# Recognition of UPF0122 protein HG454_002255 by a nanobody

The target is UPF0122 protein HG454_002255 from a Clostridiales bacterium, possibly a single domain of it: MEEKIIYYGTLLELYGELLTDKQYSAIDKYYNMDLSLSEIAQEDKITRQAVRDNIKKAEEKLEFFESKLKLYKNFKKEDNIVSKLERNIINLTAKITTLSIDKYEKEKLDNTLKEIIKNVDSLKKI

The starting binder is a nanobody: EVQLVESGGGVVQPGGSLRLSCVASRILFPFSSRAWYRQTPGNQRDWLATIYFRRSPSYADSVKGRFTVSRDNAKNTVYLQMNSLRPEDTALYYCRDRLYNYWGQGTLVTVSS

A model of the two together, with the target as the first chain:
């Protein structure tokens, strides 16, 4: 999948409610619905150039919002950290499962692990 | 890692109905859009429908009036209701979360007489 498609698709999810309906529709059709400029032009009964202009205006507006708010930058950073934590949790769970320790101590570790998982899951809701 | 799991596919006669489900393995950001796609062998995935948090759903012309997308946020599930199925609807059906850009594994729908 092209880097540009992912980037603007994510910006649209973050900032799309701040676009006009026309701008939102054009960029959504192009990046998320996989319609060509010609197909969008035919659907919307406007010229191909008008579609390109609407998409360009939407992209510029999304970039402006990102330059001020940086929600995408912070989202990517946090998503990467959460992914690393998830991998660490999987590895730790596997190691605890193979440990030769008494049942009481294993239960303590499992309870702590459950709390760590709960906290990591809560980060995904922000 | 978050995973999407599609279910509800199967074999159905022309004119029949199926309801597909797309369940996220963990709680996702509730404002993200989800979309349904389908793919036949040797072809690219075709977009079918998108359900948004606050906007009316969008549909491809090929399925408009026959397919309906809905969301149950309490169950973290999106549905695709498919009515008046045709042999050309035979495909592997995928869901996609647009914020995280995750895809499911797909569920097979076969429409045959």
């Amino acid at each position: 999948m092209e880097e540009k498609i992912i980037y603007y698709g994510t910006l649209l999810e973050l900032y799309g409610e701040l676009l006009t309906d026309k701008q939102y529709s054009a960029i959504d059709k192009y990046y998320n619905m996989d319609l060509s400029l010609s197909e969008i032009a035919q659907e919307d009964k406007i010229t191909r150039q008008a579609v390109r202009d609407n998409i360009k205006k939407a992209e510029e507006k999304l970039e402006f919002f990102e330059s001020k708010l940086k929600l995408y930058k912070n989202f990517k950073k946090e998503d990467n950290i959460v992914s690393k934590l998830e991998r660490n949790i999987i590895n730790l769970t596997a190691k605890i499962t193979t440990l030769s320790i008494d049942k009481y101590e294993k239960e303590k570790l499992d309870n702590t692990l459950k709390e760590i998982i709960k906290n990591v899951d809560s980060l995904k809701k922000i | 890692e978050v995973q999407l799991v599609e279910s509800g596919g199967g074999v159905v006669q022309p004119g029949g109905s199926l309801r597909l489900s797309c369940v996220a393995s963990r709680i996702l950001f509730p404002f993200s859009s989800r979309a349904w796609y389908r793919q036949t062998p040797g072809n690219q995935r075709d977009w079918l429908a998108t359900i948004y948090f606050r906007r009316s759903p969008s549909y491809a012309d090929s399925v408009k009036g026959r397919f309906t997308v809905s969301r149950d946020n309490a169950k973290n599930t999106v549905y695709l209701q498919m009515n008046s199925l045709r042999p050309e609807d035979t495909a592997l059906y995928y869901c996609r979360d647009r914020l995280y850009n995750y895809w499911g594994q797909g569920t097979l729908v076969t429409v045959s007489s």

The site is largely helical, with acidic residues such as the target's Glu13, Asp21 and Asp28 alongside its Leu14, Tyr24 and Phe75. The binder's CDR3 loop covers Glu13 and Phe75, CDR2 faces Tyr24, and CDR1 reaches Lys124 near the target's C-terminus.

All structures and binding effects here are computed, not measured. Numbering is sequential along each chain rather than by an antibody scheme. Each candidate is built on the reference, the best design so far, and compared with it.

## Candidate 1: S33D and R98K

The S33D/R98K variant, modelled with the target, is seemingly a weaker binder. In the reference, CDR1's Ser33 hydrogen-bonds to the target's Glu13, and CDR3's Arg98 forms salt bridges with its Glu13 and Asp28. The variant has no reliable pose, but aspartate could repel Glu13.

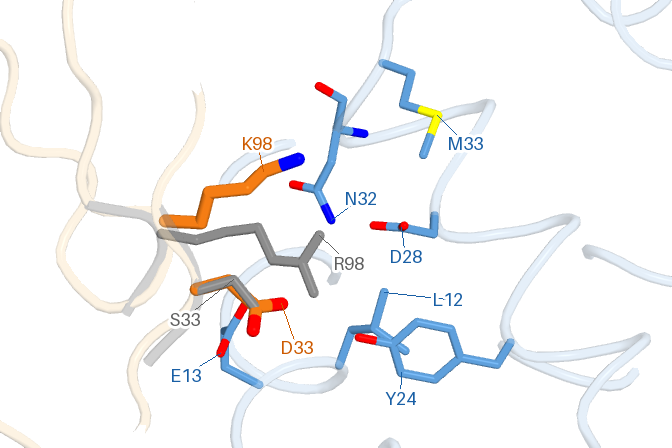
R98K and S33D overlaid on the reference pose near target Glu13 and Asp28, with old side chains gray, new ones orange and target residues blue. The close-ups each come from a single predicted structure, whose polar contacts are dashed; the text goes by what most predictions agree on, which may be fewer bonds.

## Candidate 2: S32R, R55S and S58D

Upon S32R, R55S and S58D, the complex is predicted to form less readily. The binder's serines only graze the target, whereas CDR2's Arg55 pairs with target Asp21 and rests against Tyr24. The new placement is uncertain, but serine offers neither arginine's charge nor its reach.

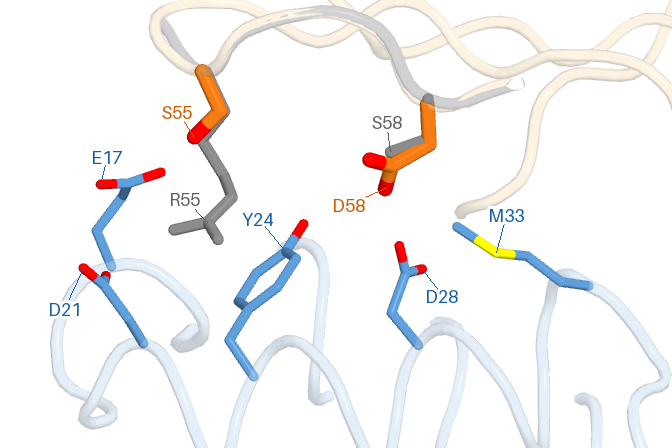
R55S and S58D overlaid on the reference pose near target Asp21, Tyr24 and Met33.

## Candidate 3: S32R, L99F and Y100R

If S32R, L99F and Y100R are introduced, binding is predicted to weaken. CDR3's Leu99 nestles against the target's Glu13, Leu14 and Phe75, and neighbouring Tyr100 also meets Phe75. No dependable pose emerges; a rigid ring and a new charge may fit this partly nonpolar patch poorly.

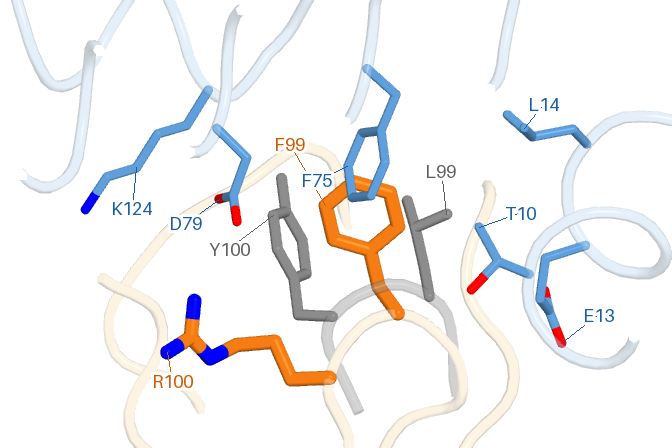
L99F and Y100R overlaid on the reference pose near target Leu14 and Phe75.

## Candidate 4: F29L and S33G

F29L and S33G may render the binder less potent in prediction than the reference. CDR1's Phe29 only brushes target Lys124 and Ile126, while glycine at 33 removes a hydroxyl suited to target Glu13. That loss is a plausible cause, though the pose is unresolved.

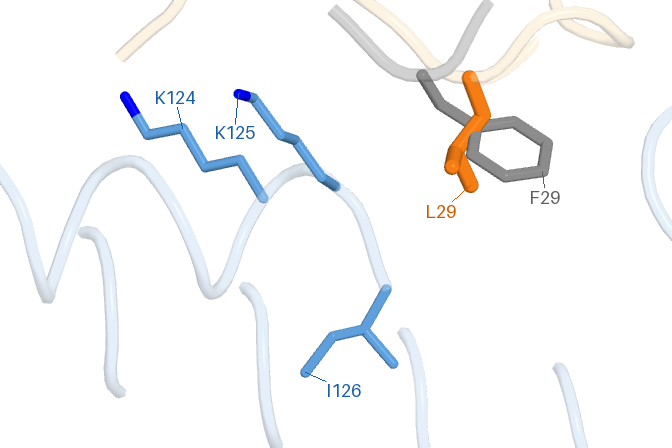
F29L overlaid on the reference pose near target Lys124 and Ile126.

## Candidate 5: S32I, Y100F and Y102F

Modelled with the target, the S32I/Y100F/Y102F variant appears to bind more weakly. Each edit removes a hydroxyl, yet none of these binder residues hydrogen-bonds to the target in the reference. Those contacts do not explain the result, and the variant cannot be placed reliably.

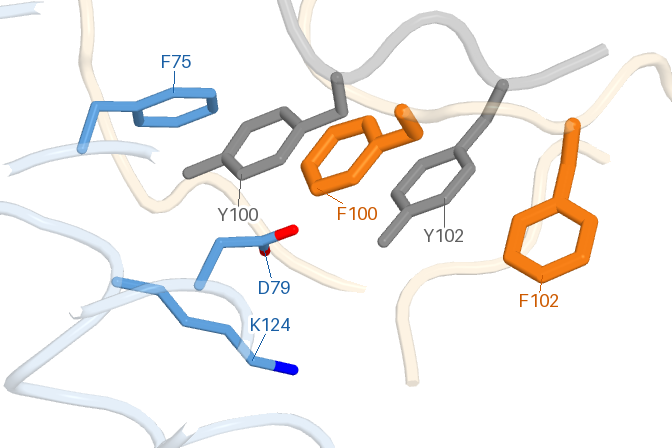
Y100F and Y102F overlaid on the reference pose near target Phe75 and Asp79.

## Candidate 6: Y52F, R55Y and R98L

With Y52F, R55Y and R98L, the complex is expected to form less readily. The binder gives up Tyr52's hydrogen bond to target Asp28 and the salt bridges of Arg55 and Arg98. The pose is uncertain, but losing so much polar pairing at once may leave the acidic surface poorly matched.

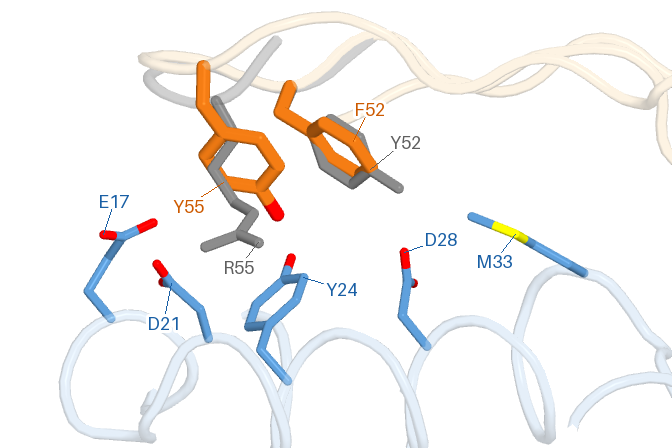
R55Y and Y52F overlaid on the reference pose near target Asp21, Tyr24 and Asp28.

## Candidate 7: R98L and Y100G

If R98L and Y100G are made together, binding is predicted to improve. The binder's Leu98 keeps arginine's packing against target Glu13 and Asn32, so the salt bridges appear dispensable here. Gly100 gives up contact with target Phe75 but gains a backbone hydrogen bond to Thr10, perhaps because glycine lets the loop approach more closely. Both edits enter the reference.

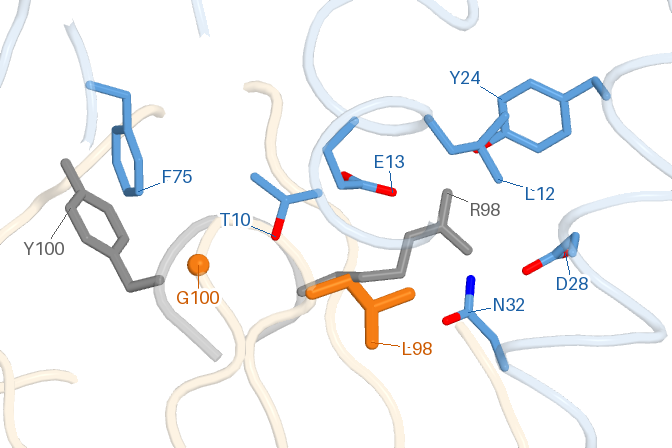
R98L and Y100G near target Thr10, Glu13, Asn32 and Phe75.

## Candidate 8: L28D, L99N and Y102W

L28D, L99N and Y102W may leave the binder far less potent, as modelled. CDR1's Leu28 has little contact, but binder Leu99 lies against target Leu14 and Phe75, and Tyr102 now hydrogen-bonds to target Asp79. No pose is trustworthy; asparagine plausibly mismatches the nonpolar patch, and tryptophan lacks tyrosine's hydroxyl.

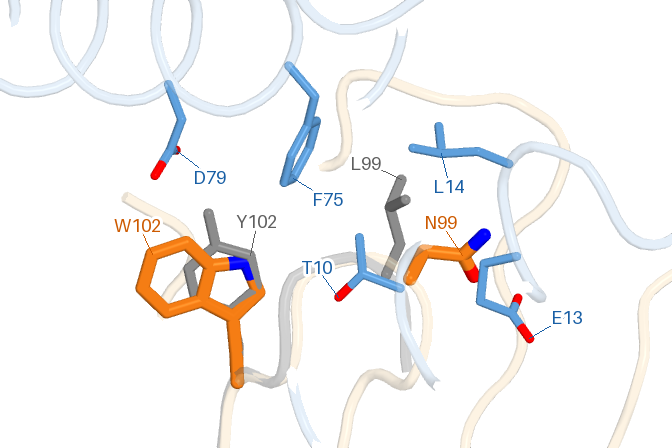
L99N and Y102W overlaid on the reference pose near target Leu14, Phe75 and Asp79.

## Candidate 9: N101M and Y102M

The modelled N101M/Y102M variant is seemingly a much weaker binder. In the reference, CDR3's Asn101 rests on target Ile6 and Tyr102 bonds to Asp79. The new arrangement is unresolved, but methionine cannot supply that hydrogen bond.

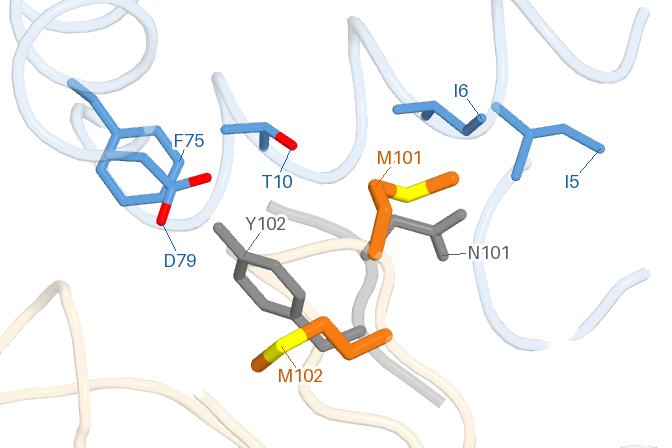
N101M and Y102M overlaid on the reference pose near target Ile6 and Asp79.

## Candidate 10: F29Y, R54L and N101G

Upon F29Y, R54L and N101G, the complex is predicted to form more readily. CDR2's Leu54 lies against target Glu17, which arginine only skimmed. Gly101 draws away from target Ile6, and Tyr29 merely brushes Ile126, whereas Phe29 had come to rest on Phe75.

Elsewhere, binder Arg96 gains a salt bridge to target Glu2, while binder Glu1 loses a backbone hydrogen bond to target Glu86. A more flexible CDR3 may permit the new pairing, though no edit is isolated. All three carry forward.

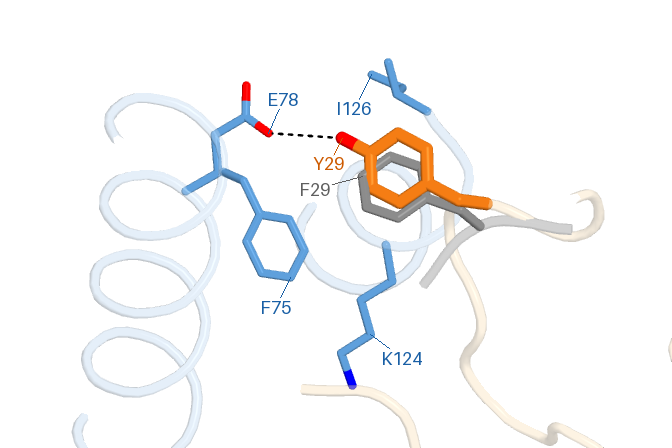
F29Y near target Phe75, Glu78 and Ile126.

## Candidate 11: R26W, F31D and Y52R

If R26W, F31D and Y52R are introduced, binding is expected to strengthen. CDR1's Arg26 pairs with target Glu86 but sits close to the like-charged Lys124. Trp26 instead spreads over Glu86, Ile89 and Val120, a partly hydrophobic surface that plausibly suits a broad ring. CDR2's Arg52 replaces tyrosine's packing and hydrogen bond with a salt bridge to target Asp28 and a hydrogen bond to Tyr24. The binder's Asp31 makes little contact.

Binder Gln3 gains a hydrogen bond to target Glu86 and binder Leu28 reaches target Leu123, although binder Glu1 nears the like-charged Asp79. The three edits join the reference, sharing the credit.

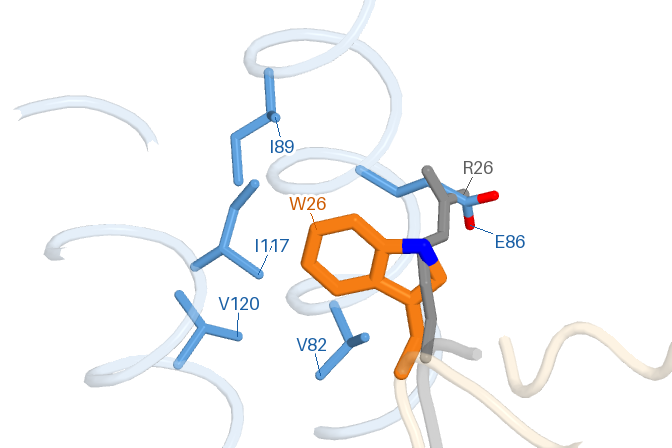
R26W near target Glu86, Ile89 and Val120, with the previous binder overlaid on the new pose.

## Candidate 12: P30Y, R96I and Y102N

P30Y, R96I and Y102N may make the binder much less potent in prediction. The reference sets Pro30 against target Lys124, Arg96 against Glu2 and Tyr102 against Asp79. No reliable pose results, but isoleucine cannot form the salt bridge, and asparagine may be too short to replace tyrosine.

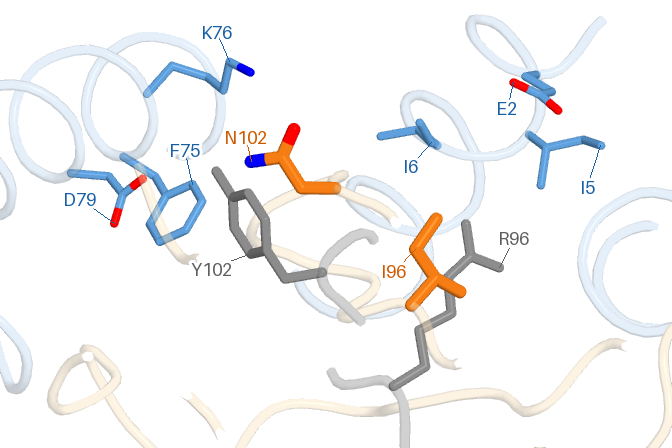
R96I and Y102N near target Glu2 and Asp79.

## Candidate 13: G101N and Y102W

In the modelled complex, the G101N/Y102W variant appears to bind far more weakly. The binder's Asn101 regains target Ile6, and Trp102 lies against Phe75 and Asp79, but the hydrogen bond to Asp79 disappears. Binder Gln3 also loses target Glu86, while backbone bonds shift elsewhere. Added packing apparently fails to compensate.

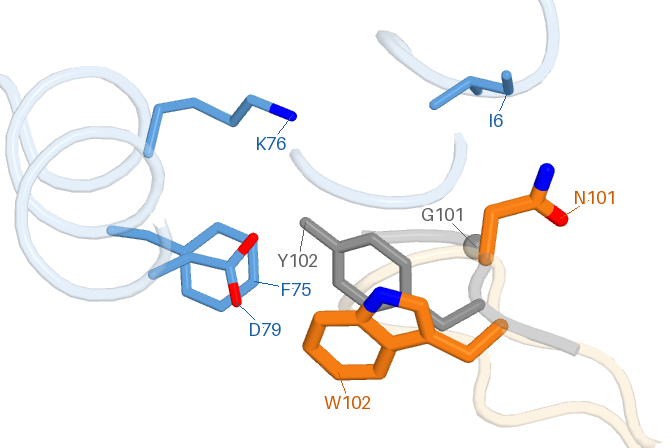
Y102W and G101N near target Ile6, Phe75 and Asp79.

## Candidate 14: L28Y, R55Y and L98Y

Upon L28Y, R55Y and L98Y, the complex is predicted to form far less readily. Binder Leu28 now fits among target Glu78, Val82 and Leu123, its backbone bonded to Lys125, while Arg55 pairs with Glu17 and Asp21. The pose is uncertain; tyrosines may crowd the sites of Leu28 and Leu98, and cannot keep Arg55's charge.

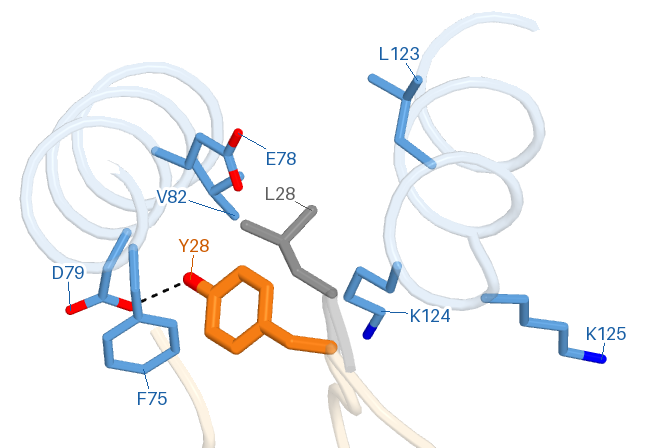
L28Y near target Glu78, Val82, Leu123 and Lys125.

## Candidate 15: L28P, G101L and Y102D

If L28P, G101L and Y102D are introduced, binding is predicted to fall sharply. Proline at binder position 28 constrains a backbone that bonds to target Lys125, leucine adds bulk at 101, and aspartate at 102 would face target Asp79. With no settled pose, each remains a possible cause.

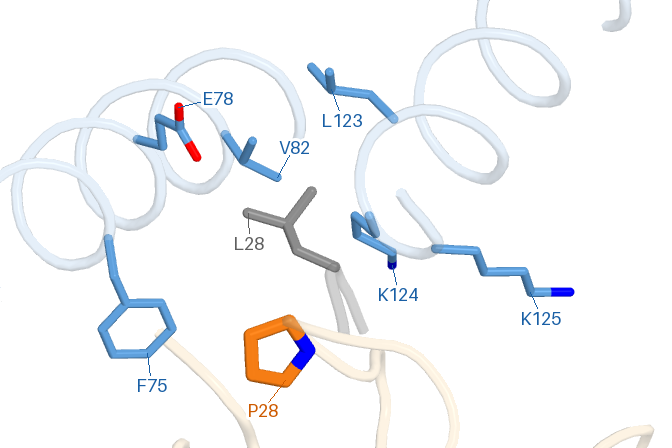
L28P near target Val82, Leu123 and Lys125.

## Candidate 16: L28A, Y29L and L98Y

L28A, Y29L and L98Y may greatly reduce the binder's predicted potency. Its Ala28 meets target Phe75 in place of leucine's partners. Leu29 only grazes target Leu14, whereas the reference's Tyr29 now contacts Phe75 and Lys125 and hydrogen-bonds to Glu78. Binder Trp26 also leaves target Glu86 and Ile89 for Lys124. Since Tyr98 retains its packing and adds a backbone bond to target Thr10, displacement of CDR1 is the likelier cause.

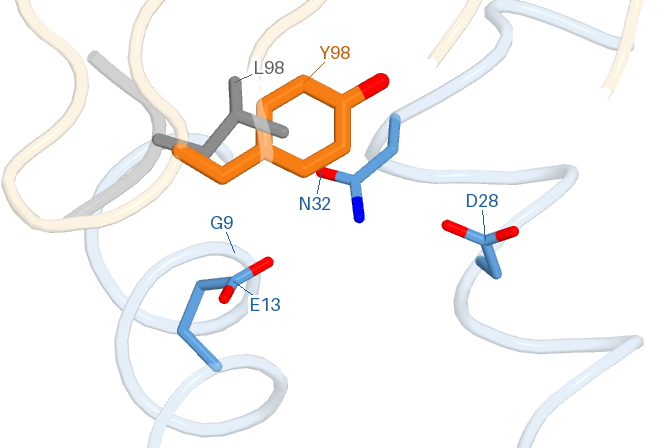
L98Y near target Glu13 and Asn32.

## Candidate 17: W26E, Y29F and R52N

The W26E/Y29F/R52N variant is seemingly a much weaker binder when modelled. Glutamate would replace the binder's Trp26 beside acidic target Glu86, Phe29 lacks the hydroxyl for Glu78, and Asn52 lacks the charge for Asp28. Any of these could contribute, as the pose is unresolved.

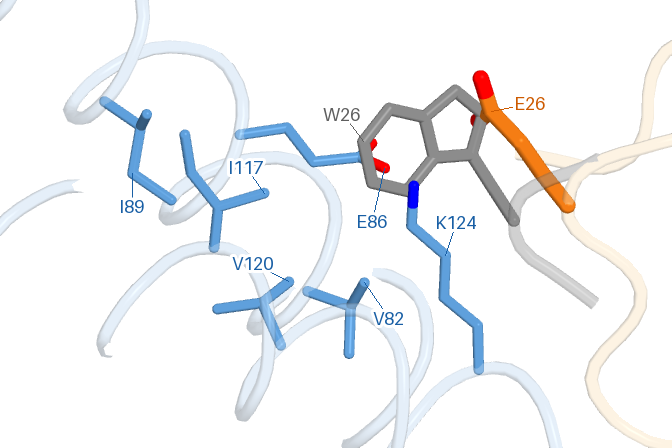
W26E near target Glu86, Ile89 and Val120.

## Candidate 18: L28T and R55W

With L28T and R55W, the complex is expected to form much less readily. The binder cannot be placed reliably, but threonine probably fits against target Val82 and Leu123 less well than leucine, and tryptophan forfeits the salt bridges to target Glu17 and Asp21.

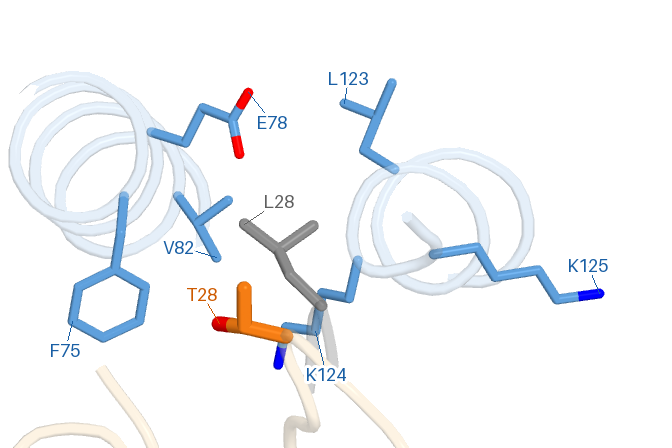
L28T near target Glu78, Val82 and Leu123.

## What the predictions favor

Candidate 11 is the best design, carrying R26W, F29Y, F31D, Y52R, R54L, R98L, Y100G and N101G. It is predicted to bind far better than the starting nanobody, with moderate confidence in the interface.

Its sequence is: EVQLVESGGGVVQPGGSLRLSCVASWILYPDSSRAWYRQTPGNQRDWLATIRFLRSPSYADSVKGRFTVSRDNAKNTVYLQMNSLRPEDTALYYCRDLLGGYWGQGTLVTVSS

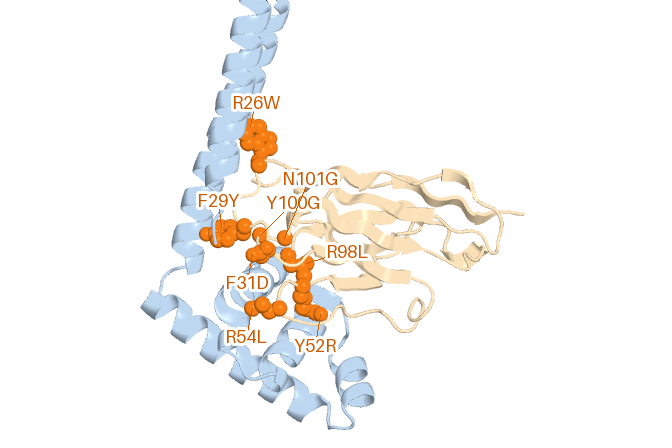
The final complex, with the target pale blue, the binder pale orange and side chains that differ from the start as orange spheres.

Because edits came in groups, individual preferences are inferences. In CDR1, the predictions favor tryptophan at 26 over the target's Ile89 and Val120, leucine at 28 against Val82 and Leu123, tyrosine at 29 for Glu78, and serine at 33 for Glu13. In CDR2, they favor arginines at 52 and 55 facing the target's Asp28, Glu17 and Asp21, with leucine at 54.

CDR3 fares best with arginine at 96 for target Glu2, leucines at 98 and 99 over Glu13 and its surroundings, glycines at 100 and 101, and tyrosine at 102 for Asp79. Positive charge is thus useful selectively, even on this acidic surface.

The predictions discourage placing acidic side chains against the target's carboxylates, and replacing the binder's Leu28, Ser33, Arg55, Leu99 or Tyr102: every candidate that changes one of these is predicted to bind more weakly.